The starting design was a nanobody modelled against an acyl carrier protein from Nocardia tengchongensis. Its framework and CDR2 lay against a target helix, while its long CDR3 ran alongside a short target strand.

Target sequence: MIAESVAAETVTRHLGAVLGIDPAAIDPGAALVALPGAESLRLMESLVRIEDELGVELIAQDEQLLMVRTVGDLVGLVVRTGAPA

Starting design: QVQLVESGGGSVQAGGSLRLSCVASGDTSSANILGWFRQAPGKEREGVAALNKRNGATYYADSVKGRFTVSLDNAKNTVYLQMNSLKPEDTALYYCAALPMLITGDVLILGPRYWGQGTQVTVSA

Backbone model:
Amino acid sequence: MIAESVAAETVTRHLGAVLGIDPAAIDPGAALVALPGAESLRLMESLVRIEDELGVELIAQDEQLLMVRTVGDLVGLVVRTGAPA
Amino acid sequence: QVQLVESGGGSVQAGGSLRLSCVASGDTSSANILGWFRQAPGKEREGVAALNKRNGATYYADSVKGRFTVSLDNAKNTVYLQMNSLKPEDTALYYCAALPMLITGDVLILGPRYWGQGTQVTVSA
């Protein structure tokens, strides 16, 4: 099971590294697409890095499309994906 | 379900060129982003290039801009990566990826990511 604090740290670290922004300055309420430097390849790369580090697939291949707006929404997805079913 | 098959990898001397291909099959109707990632030993997997299949927009990592070109043959459902002026630091396992990803307003709509098995590119000095 992944604690929310670990998920938040992991998410903000990779977003910061890929987008070139300070992880500490990332507001959980900020929309992902509005983060400085955000664009399709960089957002995709950030998601890949989170998955690679945690050893998870954020959206299983047989799952529905998911709506994600904020950094906090992404953290919640990571917490949910890392928990036992 | 989407299947991706890469080809075109190999060994080349610095300054050379290679063209990678990725054939996508299965239910590709929702996979809007087709792209290339690479991973060298001991490094994070990094995004190289991507193409939005709906509008043709292309995206490149700074390290490859001007040297690599991503393109799509929509009739063959095949994405290409033309790699020119290759450098030893381009040596990596190159993966094709497909992602249902759509931005609408401030919302990101995501689906499962699909990966190929990878094709090795080796650039010798």

Every structure and statement about binding here came from computational prediction, not measurement. Numbering is sequential along each chain rather than by an antibody scheme. Each candidate carried replacements in the binder and was compared with the parent, the best design up to then.

The first candidate was Leu108Pro/Leu110Phe in CDR3. Leu108 touched target Val33, Leu110 touched target Leu47 and Ile59, and their backbones hydrogen-bonded to target Val68 and Leu66, respectively. It was far inferior by the score, with no reliable pose. Proline cannot donate a backbone hydrogen bond and phenylalanine may have crowded the site, but neither was tested alone.

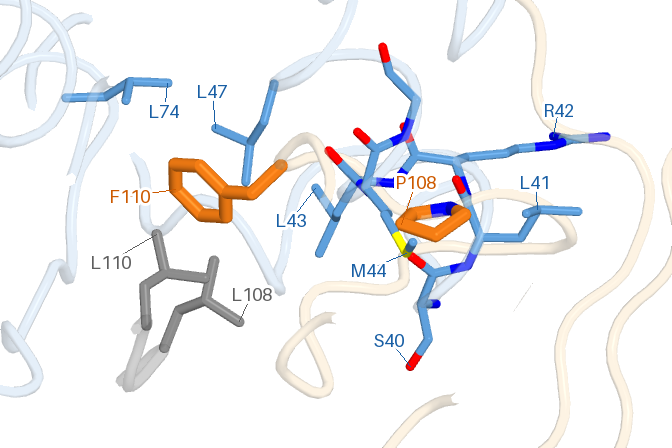
Leu108Pro/Leu110Phe laid onto the parent's pose near target Leu43, Met44 and Leu47, with old side chains gray, new ones orange and target residues blue. Throughout, dashed lines are the polar contacts of just the one model drawn; the text follows the consensus of the predictions, so the two can differ.

Pro112Gln replaced a CDR3 proline resting on target Ile59 and Gln61. This proved superior by the score and became the parent. The glutamine kept contact with target Gln61 and hydrogen-bonded to its backbone, suggesting that this loop welcomed a donor, which proline lacks.

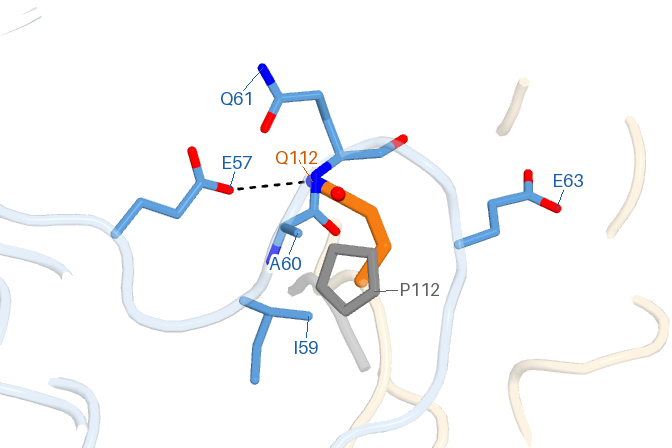
Pro112Gln beside target Ile59, Ala60 and Gln61.

Leu110Ser/Gly111Asp changed the leucine lying on target Leu47 and Ile59, and a glycine that grazed target Ile59 and Leu65. The score rated it far inferior, and no dependable pose emerged. Both replacements brought polar groups to a greasy surface, a likely poor match.

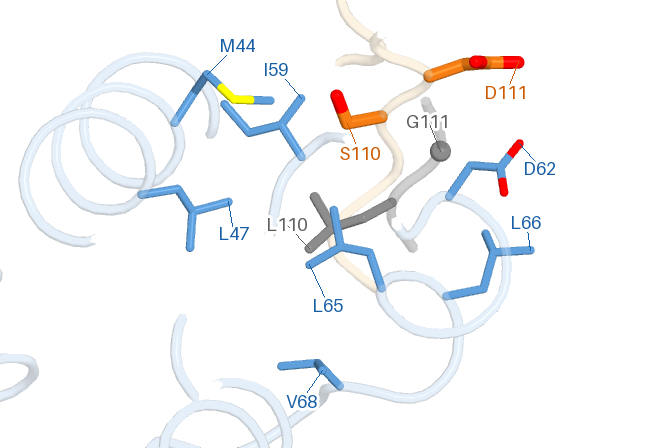
Leu110Ser/Gly111Asp near target Leu47, Ile59 and Leu65.

Leu110Gln altered only that leucine, with its contacts to target Leu47, Ile59 and Leu66. The candidate was far inferior by the score and could not be placed with confidence. Glutamine can make the same backbone bonds, so the loss of leucine's hydrophobic fit was the probable cause.

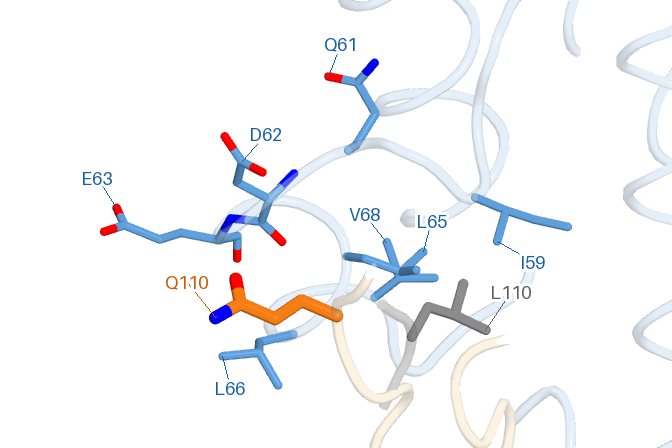
Leu110Gln near target Ile59, Leu65 and Leu66.

In CDR2, Ala50Pro replaced a small residue set against target Leu41. By the score it was far inferior, leaving no trustworthy pose. Proline may have distorted the binder strand supporting this contact.

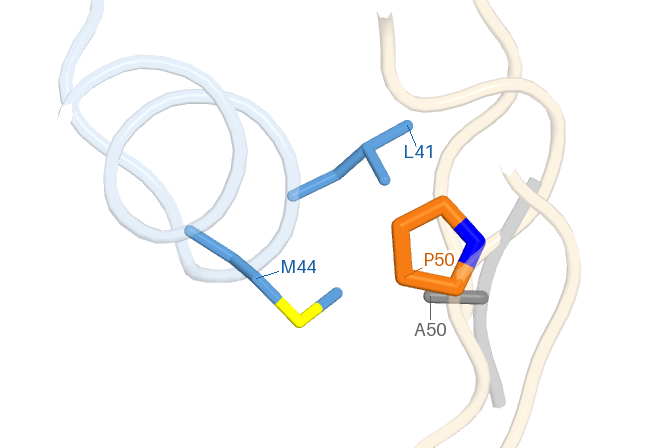
Ala50Pro laid onto the parent's pose by target Leu41 and Met44.

Tyr59Phe/Leu99Trp changed a CDR2 ring covering target Glu39, Ser40 and Leu41, and a CDR3 leucine on target Met44. The pair was superior by the score and was carried forward. Both new residues kept the same partners, so the contacts did not explain the gain or show which deserved credit.

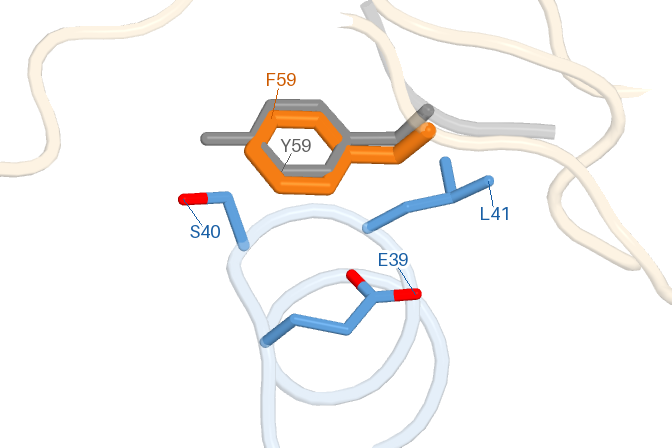
Tyr59Phe against target Glu39, Ser40 and Leu41.

Next came Gln112Lys/Arg113Thr. In this parent, Gln112 only brushed target Ile59, while Arg113 touched target Met44 and formed a salt bridge with target Glu51. The score ranked the candidate superior, making it the new parent. Lys112 paired with target Glu57, hydrogen-bonded to the backbone of target Ala60 and lay against target Gln61 and Asp62. Thr113 kept only the methionine contact, and binder Tyr114 gained a hydrogen bond to target Asp62. Positive charge plausibly suited this acidic loop, although the two replacements were not separated.

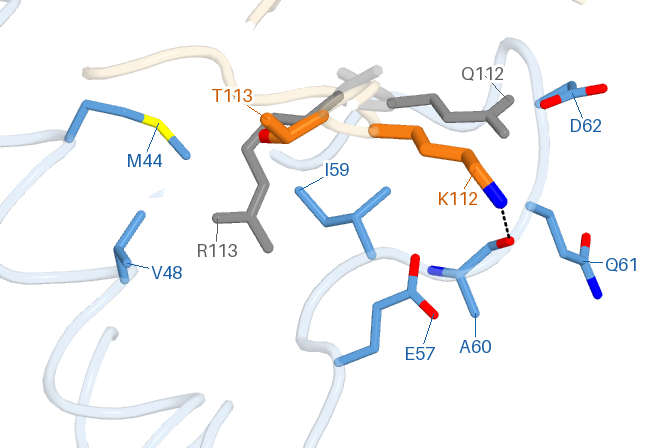
Gln112Lys/Arg113Thr among target Met44, Glu57, Ala60, Gln61 and Asp62.

Asp106Asn/Val107Gln replaced an aspartate salt-bridged to target Arg69 and a valine touching target Met67 and Arg69. It was level with the parent by the score and was not kept. Both residues retained their neighbours, but that salt bridge vanished, as did the one from binder Lys112. Neither bridge appeared essential.

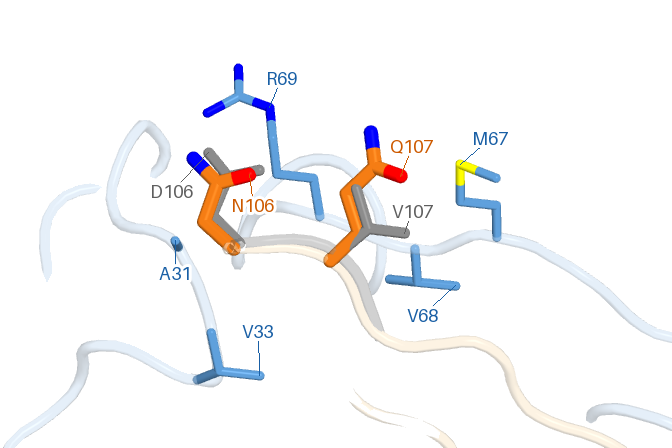
Asp106Asn/Val107Gln beside target Met67 and Arg69.

Gly111Arg added a long side chain where glycine had skimmed target Ile59, Gln64 and Leu65. The result was inferior by the score. Arginine settled on target Leu65, but binder Lys112 lost target Glu57 and Gln61. The added bulk, or the loss of glycine's flexibility, may have shifted the loop.

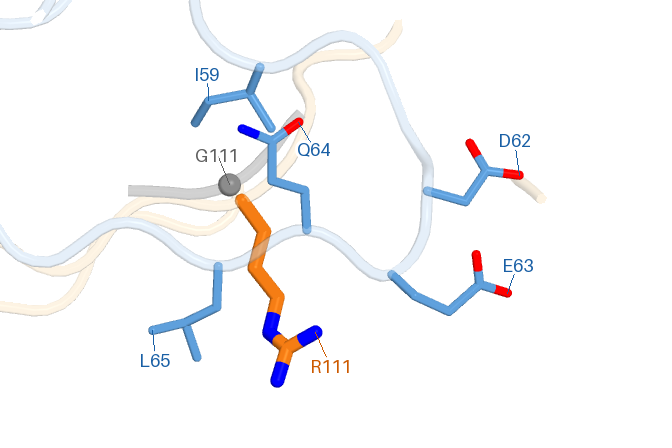
Gly111Arg near target Ile59, Gln64 and Leu65.

Thr104Glu/Asp106Asn changed a CDR3 threonine with no lasting target contact and the aspartate paired with target Arg69. The score placed it inferior to the parent. Glu104 found no partner, Asn106 moved to target Ala31, and binder Lys112 lost its hold on target Ala60 and Asp62. Asp106Asn had been tolerated earlier, so suspicion fell on adding glutamate near an acidic protein, though this was unproven.

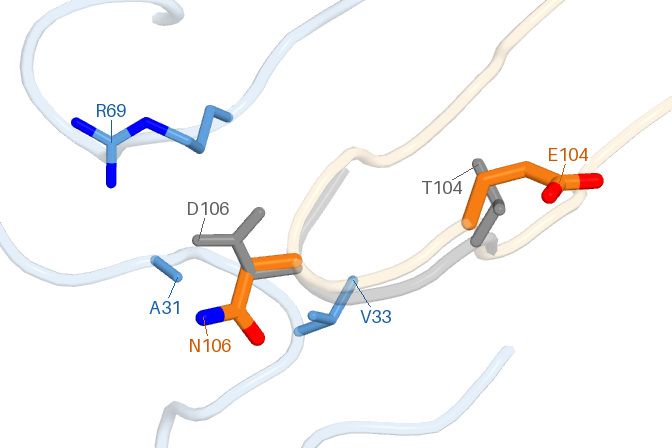
Thr104Glu/Asp106Asn near target Ala31, Val33 and Arg69.

Phe59Trp/Lys112Tyr replaced the ring over target Glu39, Ser40 and Leu41, and the lysine engaging target Glu57 and the adjoining loop. Far inferior by the score, it yielded no credible pose. An oversized ring at 59 or the loss of lysine's charge and flexibility could each have been responsible.

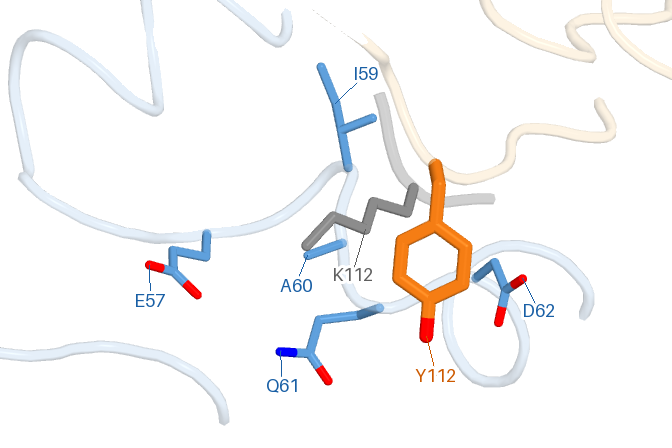
Lys112Tyr near target Glu57, Ala60, Gln61 and Asp62.

Trp99Val shrank a side chain lying on target Met44. The score was essentially unchanged, and the parent stayed. Valine still reached the methionine, suggesting that tryptophan's bulk was unnecessary.

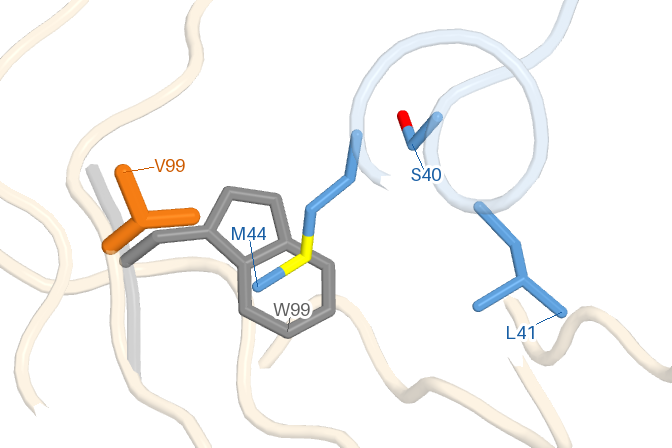
Trp99Val near target Ser40, Leu41 and Met44.

Asp27His/Met101Ser replaced a CDR1 aspartate close to the like charge of target Glu63, and a CDR3 methionine spanning target Ser40, Leu43 and Met44. This candidate was inferior by the score. His27 scarcely reached the glutamate, and Ser101 retained only target Met44. Lost packing on the helix probably outweighed any relief of repulsion.

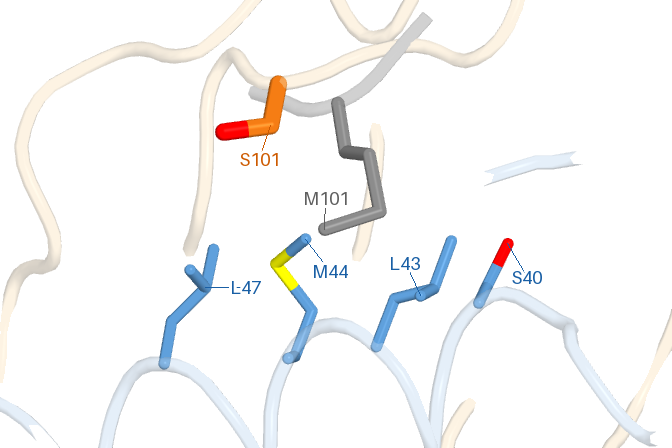
Met101Ser facing target Ser40, Leu43 and Met44.

Ser29His/Val107Gln combined a CDR1 position lacking a stable contact with the valine on target Met67 and Arg69. By the score it roughly tied the parent, which was retained. His29 remained unengaged and Gln107 kept both partners, again suggesting tolerance at 107.

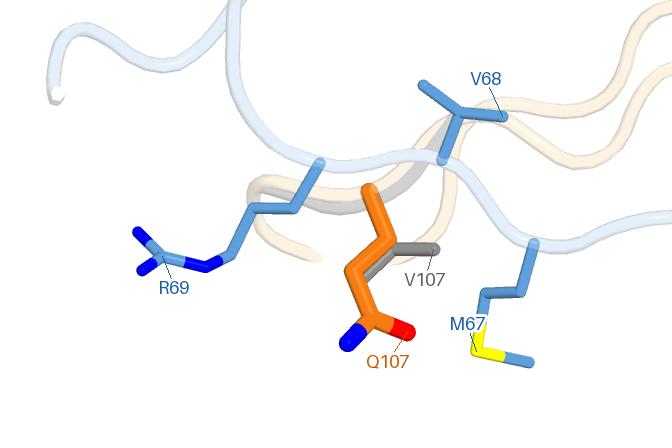
Val107Gln beside target Met67, Val68 and Arg69.

Asp27Leu/Leu108Asp changed the aspartate near target Glu63 and the leucine that touched target Val33 and Leu43 and bonded to the backbone of target Val68. It came out far inferior by the score. Neither new residue held a contact, and binder Val107 and Ile109 also lost theirs. A charge facing the hydrophobic patch most likely peeled this stretch away, although Asp27Leu may have contributed.

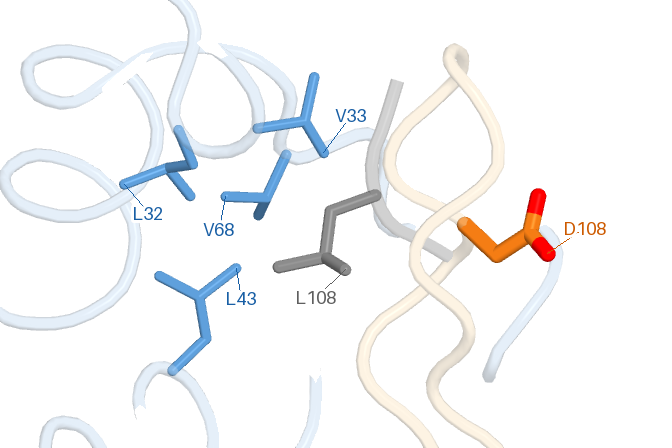
Leu108Asp near target Val33, Leu43 and Val68.

Phe59Leu/Met101Tyr replaced the ring on target Glu39, Ser40 and Leu41, and the methionine on target Ser40, Leu43 and Met44. The score judged the pair far inferior. Leu59 kept its partners, while Tyr101 lost target Met44 and binder Leu108 lost target Leu43. A rigid ring may have fitted less well than methionine, or leucine may have covered too little; the modest contact changes did not explain so large a drop.

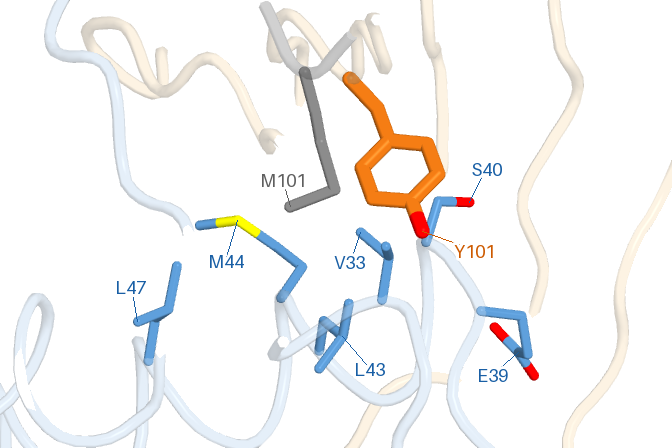
Met101Tyr near target Ser40, Leu43 and Met44.

Asn32His altered a CDR1 residue with no persistent target contact. It was about equal to the parent by the score and was set aside. Histidine made no steady contact either, consistent with a position outside the interface.

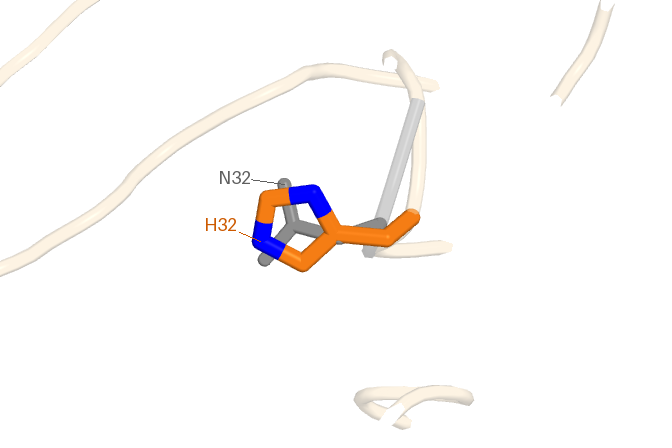
Asn32His, with no target residue near enough to draw.

Leu108Tyr/Ile109Met changed the leucine on target Val33 and Leu43 and the isoleucine on target Leu65. The combination was inferior by the score. Tyr108 preserved the packing and backbone bond, and Met109 extended to target Leu66 and Met67. However, binder Met101 lost target Leu43 and Met44, and binder Leu110 lost target Leu47, so the new side chains may have displaced more useful contacts.

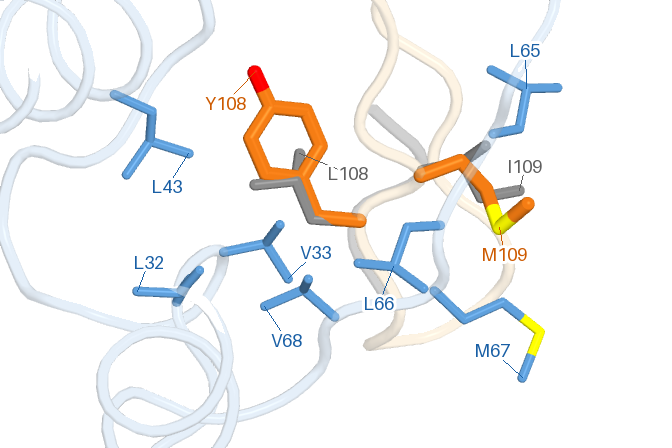
Leu108Tyr/Ile109Met among target Val33, Leu43, Leu65 and Met67.

The best design overall carried Tyr59Phe/Leu99Trp/Pro112Lys/Arg113Thr. It was far superior to the start by the score, with a confidently predicted interface.

Final design: QVQLVESGGGSVQAGGSLRLSCVASGDTSSANILGWFRQAPGKEREGVAALNKRNGATFYADSVKGRFTVSLDNAKNTVYLQMNSLKPEDTALYYCAAWPMLITGDVLILGKTYWGQGTQVTVSA

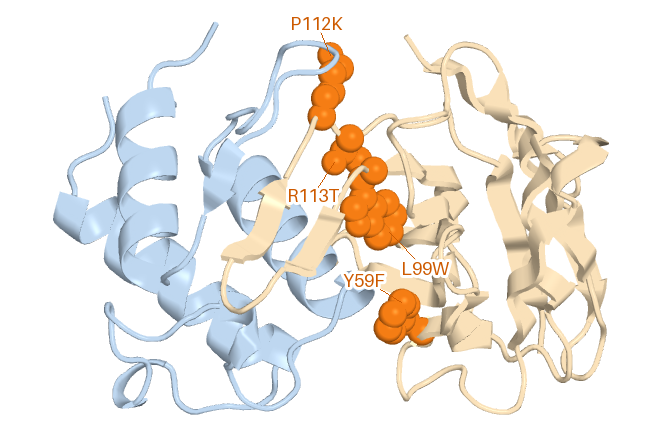
The final complex, with the target pale blue, the binder pale orange and side chains differing from the start as orange spheres.

The predictions favored a binder with leucines at 108 and 110, pairing through their backbones with target Val68 and Leu66 while covering target Val33, Leu43, Leu47 and Ile59. Along the target helix, they favored Met101, a hydrophobic residue at 99, Phe59 and a small Ala50, supported by the untested framework contacts of Phe37, Arg45 and Trp115. The target's acidic loop suited a flexible hydrogen-bond donor at binder 112, best of all lysine together with Thr113, with glycine retained at 111. Binder positions 29, 32 and 107 appeared forgiving. The changes to avoid were polar or charged residues at 108 and 110, proline at 50 or 108 and, less certainly, larger rings at 59, 101, 108 and 110.